The target is the DUF2442 domain-containing protein from an unclassified Flavobacterium.

Target sequence: MLLKVNKILGISAFAVLCEMNNGAKRKIEILPLLTNHKHLKGIEKLKIKSVFNQVSIGLMGELYWKNIIISKSAEILDYDISPEFIYYNGVPID

Starting binder, a nanobody numbered sequentially along its chain: QVQLVESGGGLVQAGDSLRLSCAASGLIFINYVMGWFRQAPGREREFVASINALSGYTYGTDSVKGRFAISRDNAKNTMYLQMNSLKPEDTAVYYCAAKSLAGITKIYEYWGQGTQVTVSS

Predicted complex (target, then binder):
Amino acid sequence: MLLKVNKILGISAFAVLCEMNNGAKRKIEILPLLTNHKHLKGIEKLKIKSVFNQVSIGLMGELYWKNIIISKSAEILDYDISPEFIYYNGVPID
Amino acid sequence: QVQLVESGGGLVQAGDSLRLSCAASGLIFINYVMGWFRQAPGREREFVASINALSGYTYGTDSVKGRFAISRDNAKNTMYLQMNSLKPEDTAVYYCAAKSLAGITKIYEYWGQGTQVTVSS
């Protein structure tokens, strides 16, 4: 079964609570990820609460935030987190 | 600074085998899908195979199915491509690439310099 986020259970304190399509529940904290993503221009927008709260589930079951990253060619890109990352690196809840 | 360094290329005869390696540094290896691409003279770079970071699922293009096997050793920060039953059509520069599981997950962000594989008939 290809892992996907089924639904967002909640958003709090720069964390997203997810239910996966295999029934697992995960909390993914974003602030620690930002230390590994300092090279991504625009990443600081995720520290704005109103921006963070706009997280969505993409067509491939990923979590994403629209229009966060500015590429070197000045293209505007989404910041996203794969279901595999969420499942294996997220904190189990319940 | 992220570096991807390929090795193991060379000149071989049709039907031979080669094993390519990609050593990665400057990244948290288990947070990346690793992939092999190749580019023959006058052609566009094409996808060969990829391997997911934690699940270990592998994907490969049809033209190499059954002949090439991708693997990774997360303890050594190294990915491999075992190439068997090589054909002249496999002649190309082979590139190692890395795609993040978090960040911009839809593109291969980092690329190696490539290693030449030449298969003579």

Structures and binding outcomes alike in this document were computed by a model; none was measured.

Round 1 paired A53N with G103I. What happened to predicted binding with these two substitutions was that it went down, by a large margin. In the reference, here the starting design, binder A53 in CDR2 made a backbone hydrogen bond to target E84, and G103 in CDR3 made a backbone-to-backbone hydrogen bond with target D80. The model could not place the variant reliably, so its new contacts can't be read. One inference is that isoleucine's bulk did not fit where glycine had lain close to the target, but the pairing leaves the blame unassigned. The starting design stayed as the reference.

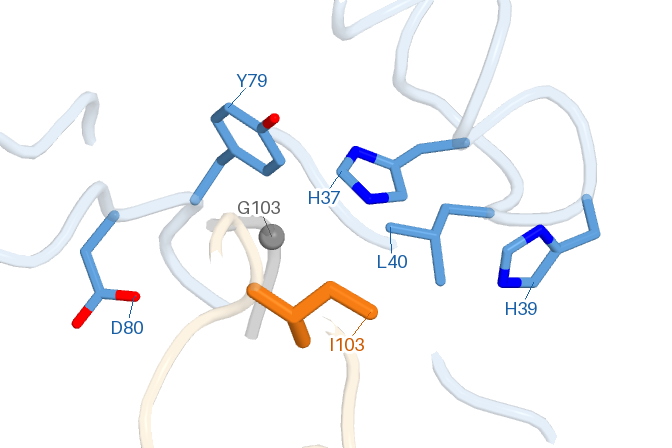
Close-up of G103I, with the old side chain in gray, the new one in orange and target residues H37, H39, L40, Y79 and D80 in blue. In every panel, a dashed line is a polar contact in that particular model; only those that persist from model to model count as bonds in the text.

Round 2 | A53P and A102F | predicted affinity: UP, a plain gain. In CDR3, A102 had touched target I81 and F85 and made a backbone hydrogen bond to H37. F102 kept all of that and spread onto L33, N36 and the side of H37 as well. In CDR2, P53 lost the backbone bond to E84, and the neighboring bonds from L54 and S55 to E84 went too, as did N31's contact with F85. The likely reason for the net gain is the large aromatic ring covering more of a partly greasy surface, though the two substitutions were not tested apart. Both were carried forward into the new reference.

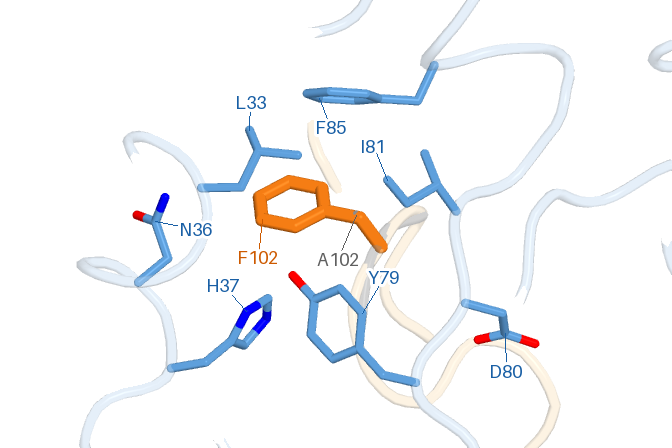
Close-up of A102F, with target residues L33, N36, H37, Y79, D80, I81 and F85.

Re: L101Y and F102S on this binder, in round 3, the prediction was much looser binding. Both residues sit in CDR3. L101 had held target S82 through backbone hydrogen bonds while its side chain lay against F85, and F102 had covered L33, N36, H37, I81 and F85. No trustworthy pose came back for the variant. Serine is small and polar, so it probably could not replace the phenylalanine's broad contact; what tyrosine did at 101 can't be separated from that. The reference was unchanged.

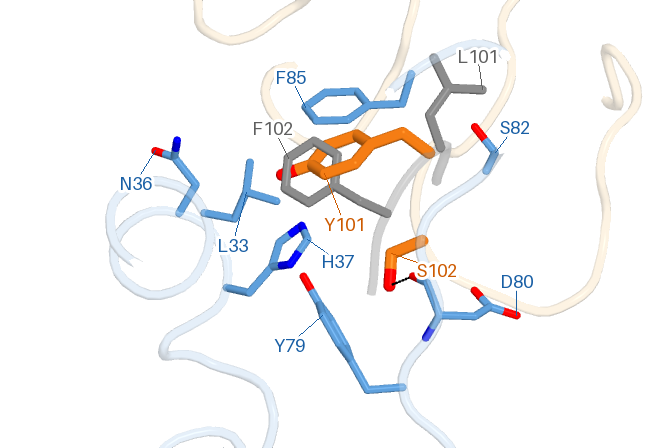
Close-up of F102S and L101Y, with target residues L33, N36, H37, Y79, D80, S82 and F85.

Round 4 tried S55H and G103F. What happened to predicted binding was that it went down, again by a large margin. At this stage S55, in CDR2, only grazed target E84 and Y88, whereas G103 still held its backbone-to-backbone bond with D80. The model gave no dependable placement for the variant. As with isoleucine, a bulky side chain at 103 may have been too large for the space beside the target, but histidine at 55 changed at the same time. Neither substitution was kept.

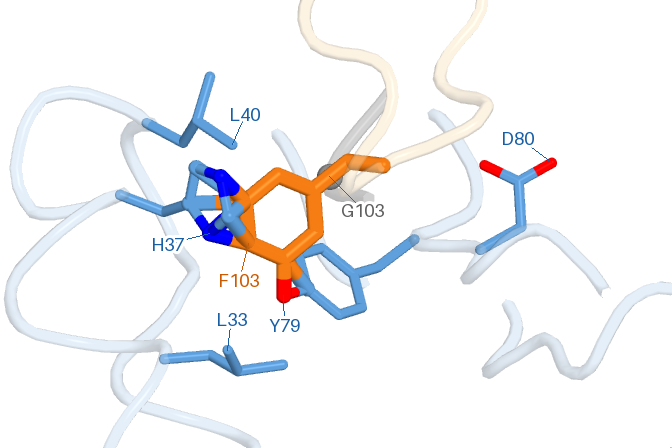
Close-up of G103F, with target residues L33, H37, L40, Y79 and D80.

Round 5 | S55R | predicted affinity: DOWN, a plain loss. This substitution was made alone. The long arginine side chain reached target Y88 more firmly than serine had, yet N52, its CDR2 neighbor, lost its contact with E84. Opposite charges might suggest a salt bridge between R55 and E84, but none appeared in the model. The extra contact with Y88 was seemingly not worth the disturbance next door. S55 stayed in the reference.

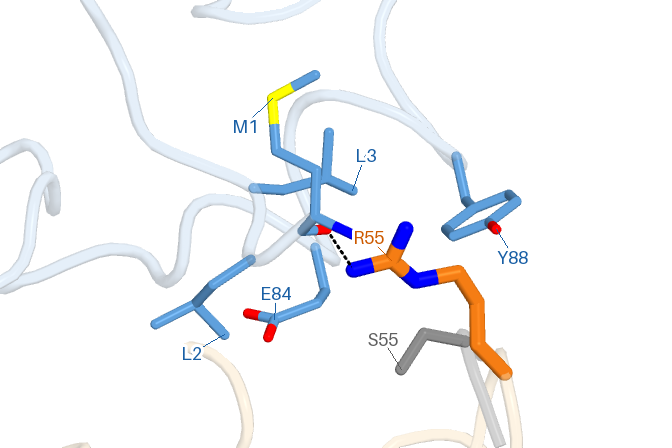
Close-up of S55R, with target residues M1, L2, L3, E84 and Y88.

Re: N52D and S55K on this binder, in round 6, much looser binding was predicted. N52 had rested against target E84; D52 kept no lasting contact with the target. K55 lay along Y88, much as arginine had, and again formed no salt bridge with E84. Aspartate and glutamate are both negative, so repulsion is a reasonable explanation for the lost contact at 52. The share of the loss due to lysine is unknown. The reference stood.

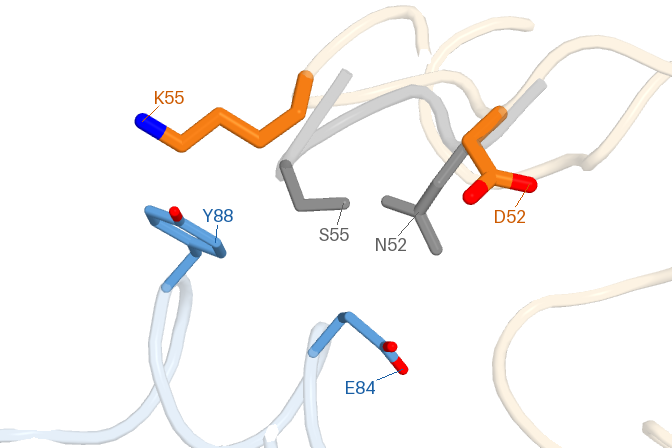
Close-up of S55K and N52D, with target residues E84 and Y88.

Round 7 changed T105S alone. What happened to predicted binding was that it went down, plainly. T105, in CDR3, had met target D80 three ways: a backbone hydrogen bond, a side-chain hydrogen bond and close side-chain contact. S105 preserved both hydrogen bonds but lost the close contact, and the neighboring K106 lost its salt bridge with D80. Serine lacks threonine's methyl group, which probably accounts for the missing contact. Threonine was retained.

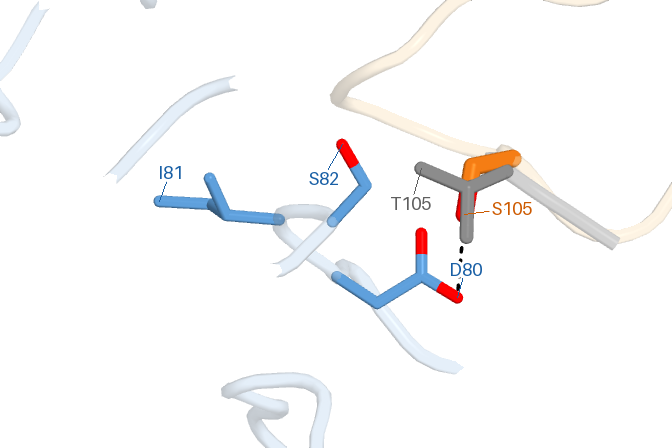
Close-up of T105S, with target residues D80, I81 and S82.

Round 8 | N52F | predicted affinity: UP, a plain gain. Made alone, this CDR2 substitution kept the contact with target E84 and added one with L2. Around it, P53 now touched E84, and the backbone hydrogen bonds from L54 and S55 to E84, absent since round 2, returned. The cost was F102's backbone bond to H37. The hydrophobic ring plausibly suits L2 better than polar asparagine did. F52 joined P53 and F102 in the new reference.

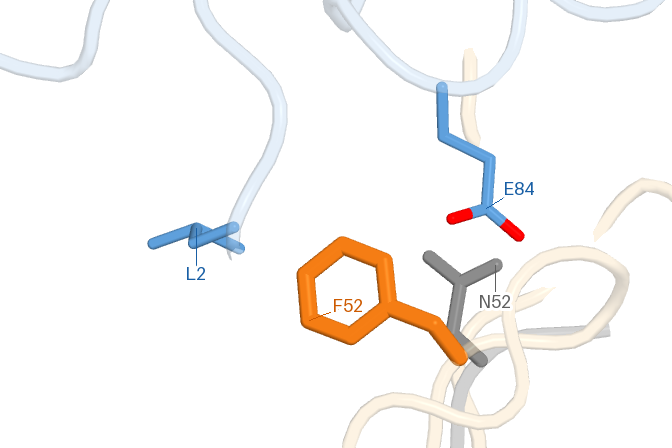
Close-up of N52F, with target residues L2 and E84.

Re: S55N and I104P on this binder, in round 9, the model expected much looser binding. S55 now bonded target E84 through both backbone and side chain and touched Y88; N55 kept only the backbone bond. In CDR3, I104 had rested on L77, while P104 shifted to L40 and I69. T105 also lost its backbone bond to D80. Proline's rigid ring may have disturbed that stretch of the loop, but asparagine's part can't be separated. Both substitutions were dropped.

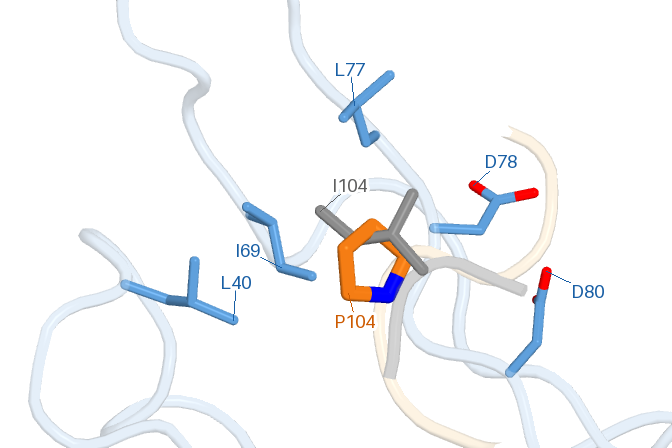
Close-up of I104P, with target residues L40, I69, L77, D78 and D80.

Round 10 tried L54H alone. What happened to predicted binding was that it stayed put. L54, in CDR2, bonded target E84 through its backbone and lay against both E84 and Y88. H54 did all the same things. Histidine's flat ring is evidently able to cover the same two residues in the model, which fits the level result. With no gain to carry forward, leucine remained.

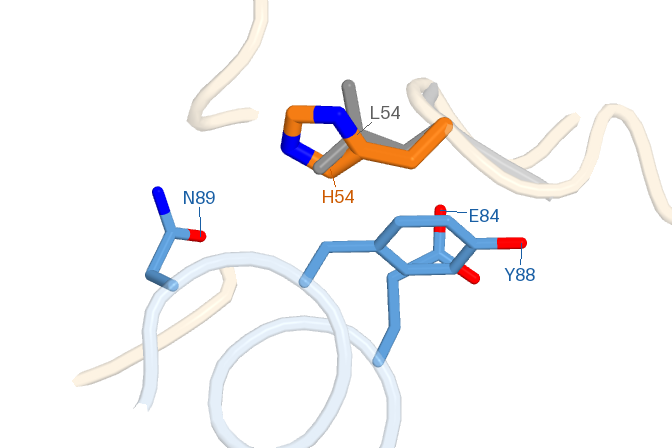
Close-up of L54H, with target residues E84, Y88 and N89.

Round 11 | L54V | predicted affinity: DOWN, a plain loss. The backbone bond to target E84 and the contact with Y88 survived, but V54 no longer touched the side of E84. L101 in CDR3 lost its contact with E84 too, while F102 regained its backbone bond to H37. Valine is shorter than leucine, which may explain the gap at E84. The reference kept L54.

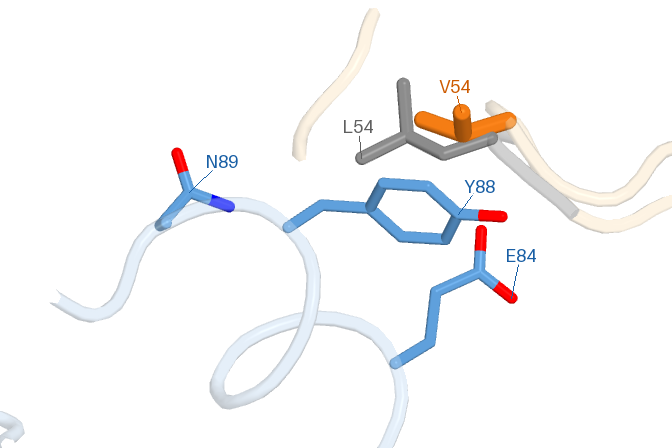
Close-up of L54V, with target residues E84, Y88 and N89.

Re: P53A and F102V on this binder, in round 12, much looser binding was predicted. A53 lost proline's contact with target E84, and the backbone bonds from L54 and S55 to E84 disappeared along with L54's side-chain contact there. V102 still reached H37, I81 and F85, and regained the backbone bond to H37, but no longer covered L33 or N36. N31 recovered its touch on F85. Smaller side chains at both positions probably left less surface covered; their separate effects are unresolved. P53 and F102 stayed.

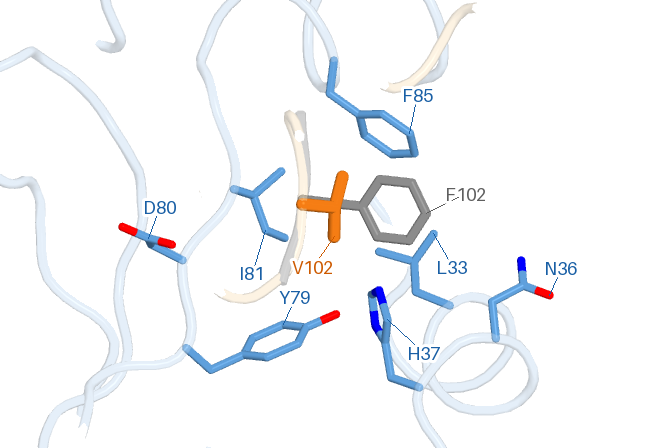
Close-up of F102V in the variant with P53A, with target residues L33, N36, H37, Y79, D80, I81 and F85.

Round 13 combined F52N with F102V. What happened to predicted binding was that it went down, plainly. N52 only skimmed target E84 and lost L2, reversing the change from round 8. P53's contact with E84 and the backbone bonds from L54 and S55 went as well. V102 again gave up L33 and N36 while regaining the backbone bond to H37. Less hydrophobic cover at both sites is a fair inference, with the split between them unknown. The reference did not change.

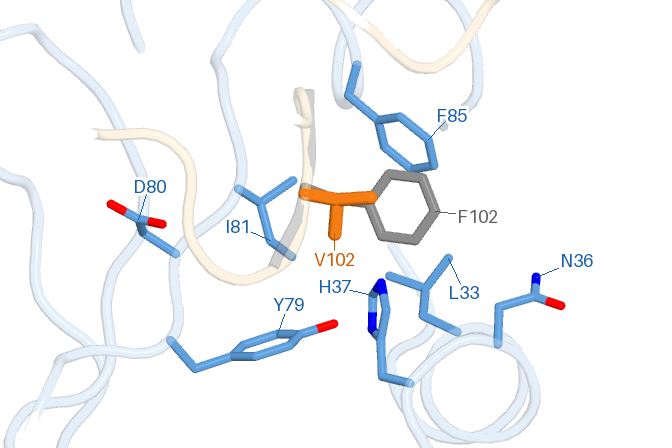
Close-up of F102V in the variant with F52N, with target residues L33, N36, H37, Y79, D80, I81 and F85.

Round 14 | L54F | predicted affinity: FLAT. This single substitution kept the backbone bond to target E84 and the side-chain contacts with E84 and Y88. Phenylalanine is larger than leucine, but the extra size reached no additional target residue, which may be why nothing was gained. L54 remained in the reference.

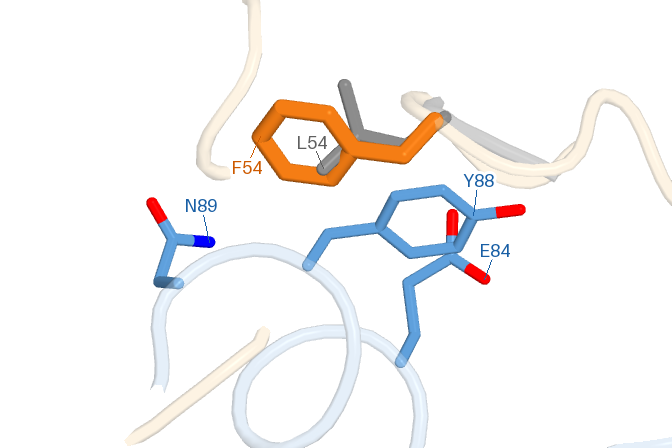
Close-up of L54F, with target residues E84, Y88 and N89.

Re: N31R and S55Y on this binder, in round 15, the prediction was much looser binding. R31, in CDR1, made only slight contact with target F85 and N89, little more than N31 had. Y55 gave up both hydrogen bonds to E84 and the contact with Y88, turning instead to L3 and a hydrogen bond with N22. Y57 gained a hydrogen bond to the backbone of M1. Tyrosine's bulk probably displaced the compact arrangement serine had allowed, though arginine may have contributed. Neither was kept.

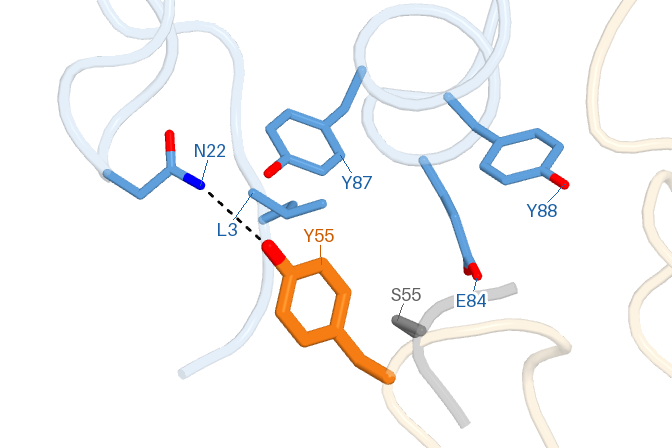
Close-up of S55Y, with target residues L3, N22, E84, Y87 and Y88.

Round 16 tried F102Y and G103L. What happened to predicted binding was that it went down, by a large margin. F102 had covered target L33, N36, H37, I81 and F85, and G103 had held D80 backbone to backbone. The model returned no reliable pose. Tyrosine adds a polar hydroxyl to an otherwise similar ring, while leucine adds a whole side chain where glycine has none; the latter looks the larger disturbance, but this round can't prove it. The reference held.

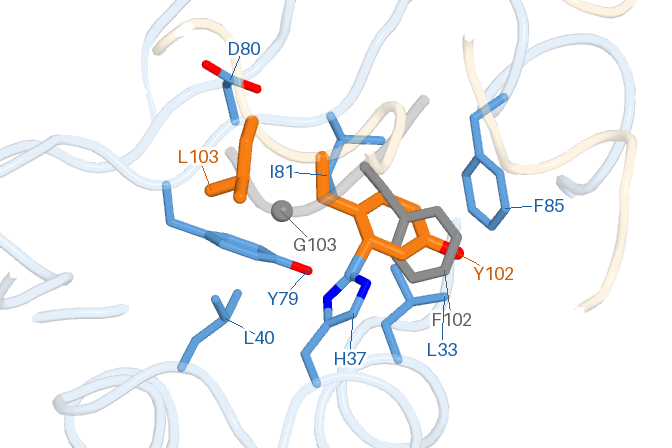
Close-up of F102Y and G103L, with target residues L33, H37, L40, Y79, D80, I81 and F85.

Round 17 | S100P and I104L | predicted affinity: UP, a plain gain. Both lie in CDR3. Position 100 had no lasting target contact before or after. At 104, isoleucine had touched only target L77, whereas L104 reached L40, I69 and L77. Leucine's differently branched side chain seems to suit this hydrophobic patch, although any effect of P100 on the loop itself would not show in the contacts. Both substitutions entered the new reference.

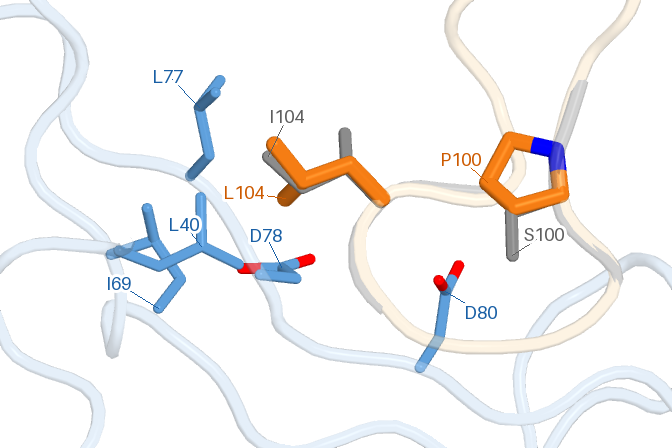
Close-up of I104L and S100P, with target residues L40, I69, L77, D78 and D80.

Re: G103P on this binder, in round 18, much looser binding was predicted. This time position 103 changed alone. G103 had kept its backbone-to-backbone bond with target D80 throughout the successive references; with P103 the model found no dependable placement. Proline is both bulkier and more rigid than glycine, so it probably could not follow the same close path. Glycine stayed.

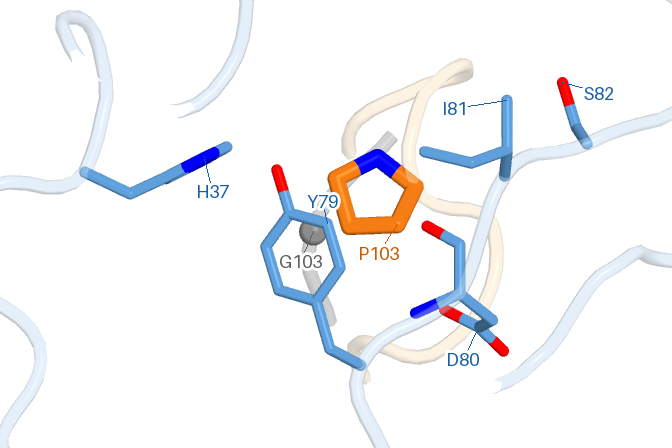
Close-up of G103P laid onto the earlier design's pose, with target residues H37, Y79, D80, I81 and S82.

Round 19 paired S55D with F102L. What happened to predicted binding was that it went down, by a large margin. D55 still touched target Y88 but lost both hydrogen bonds to E84 and placed a second negative charge near it. L102 kept L33, H37, I81 and F85 but lost N36. F52 also came away from L2, and L101 from E84. Charge repulsion at 55 is a likely contributor, with leucine's share unknown. Neither substitution was adopted.

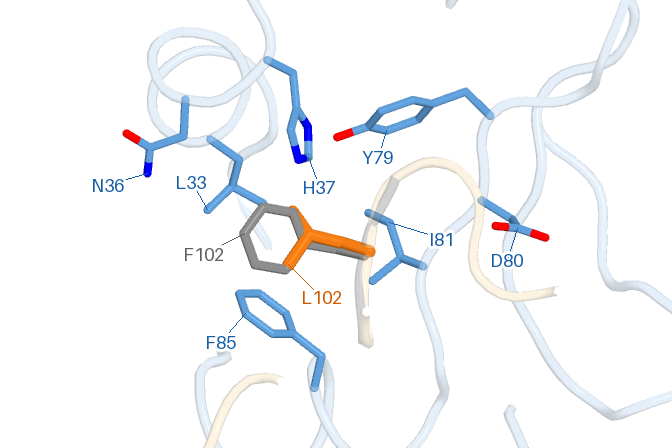
Close-up of F102L, with target residues L33, N36, H37, Y79, D80, I81 and F85.

The best design overall was therefore the reference set in round 17, carrying N52F, A53P, S100P, A102F and I104L. It was predicted to bind far better than the starting nanobody.

Final binder sequence: QVQLVESGGGLVQAGDSLRLSCAASGLIFINYVMGWFRQAPGREREFVASIFPLSGYTYGTDSVKGRFAISRDNAKNTMYLQMNSLKPEDTAVYYCAAKPLFGLTKIYEYWGQGTQVTVSS

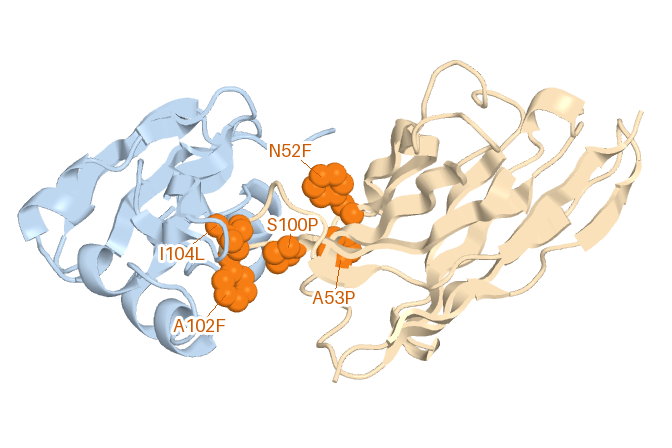
The whole final complex, with the target in pale blue, the binder in pale orange and the side chains that differ from the start as orange spheres.

What the predictions favor for this target is a CDR3 that runs close along D80 to S82 and a CDR2 that settles over E84 and Y88. At 103, keep glycine: isoleucine, phenylalanine, leucine and proline all came out far worse, and proline did so alone. At 102, a large aromatic side chain is favored over L33, N36, H37, I81 and F85. Serine, valine, leucine and tyrosine all accompanied losses there, but always with a partner, so that preference is strong rather than proven. At 104, leucine suits the greasy patch of L40, I69 and L77, with the caveat that it arrived with P100. Threonine at 105 is worth keeping for D80, since even serine cost binding, and K106 offers the positive charge that D80 and E62 can pair with.

In CDR2, phenylalanine at 52 has the clearest support, having gained alone through L2 and E84. Proline at 53 belongs to the best design but was never isolated. Position 54 accepts leucine, histidine or phenylalanine about equally, but not the shorter valine. At 55, small serine is the safest choice: arginine lost on its own, and every other replacement lost in company. Above all, avoid negative charge beside E84, and don't assume a positive charge there will find it; neither R55 nor K55 did.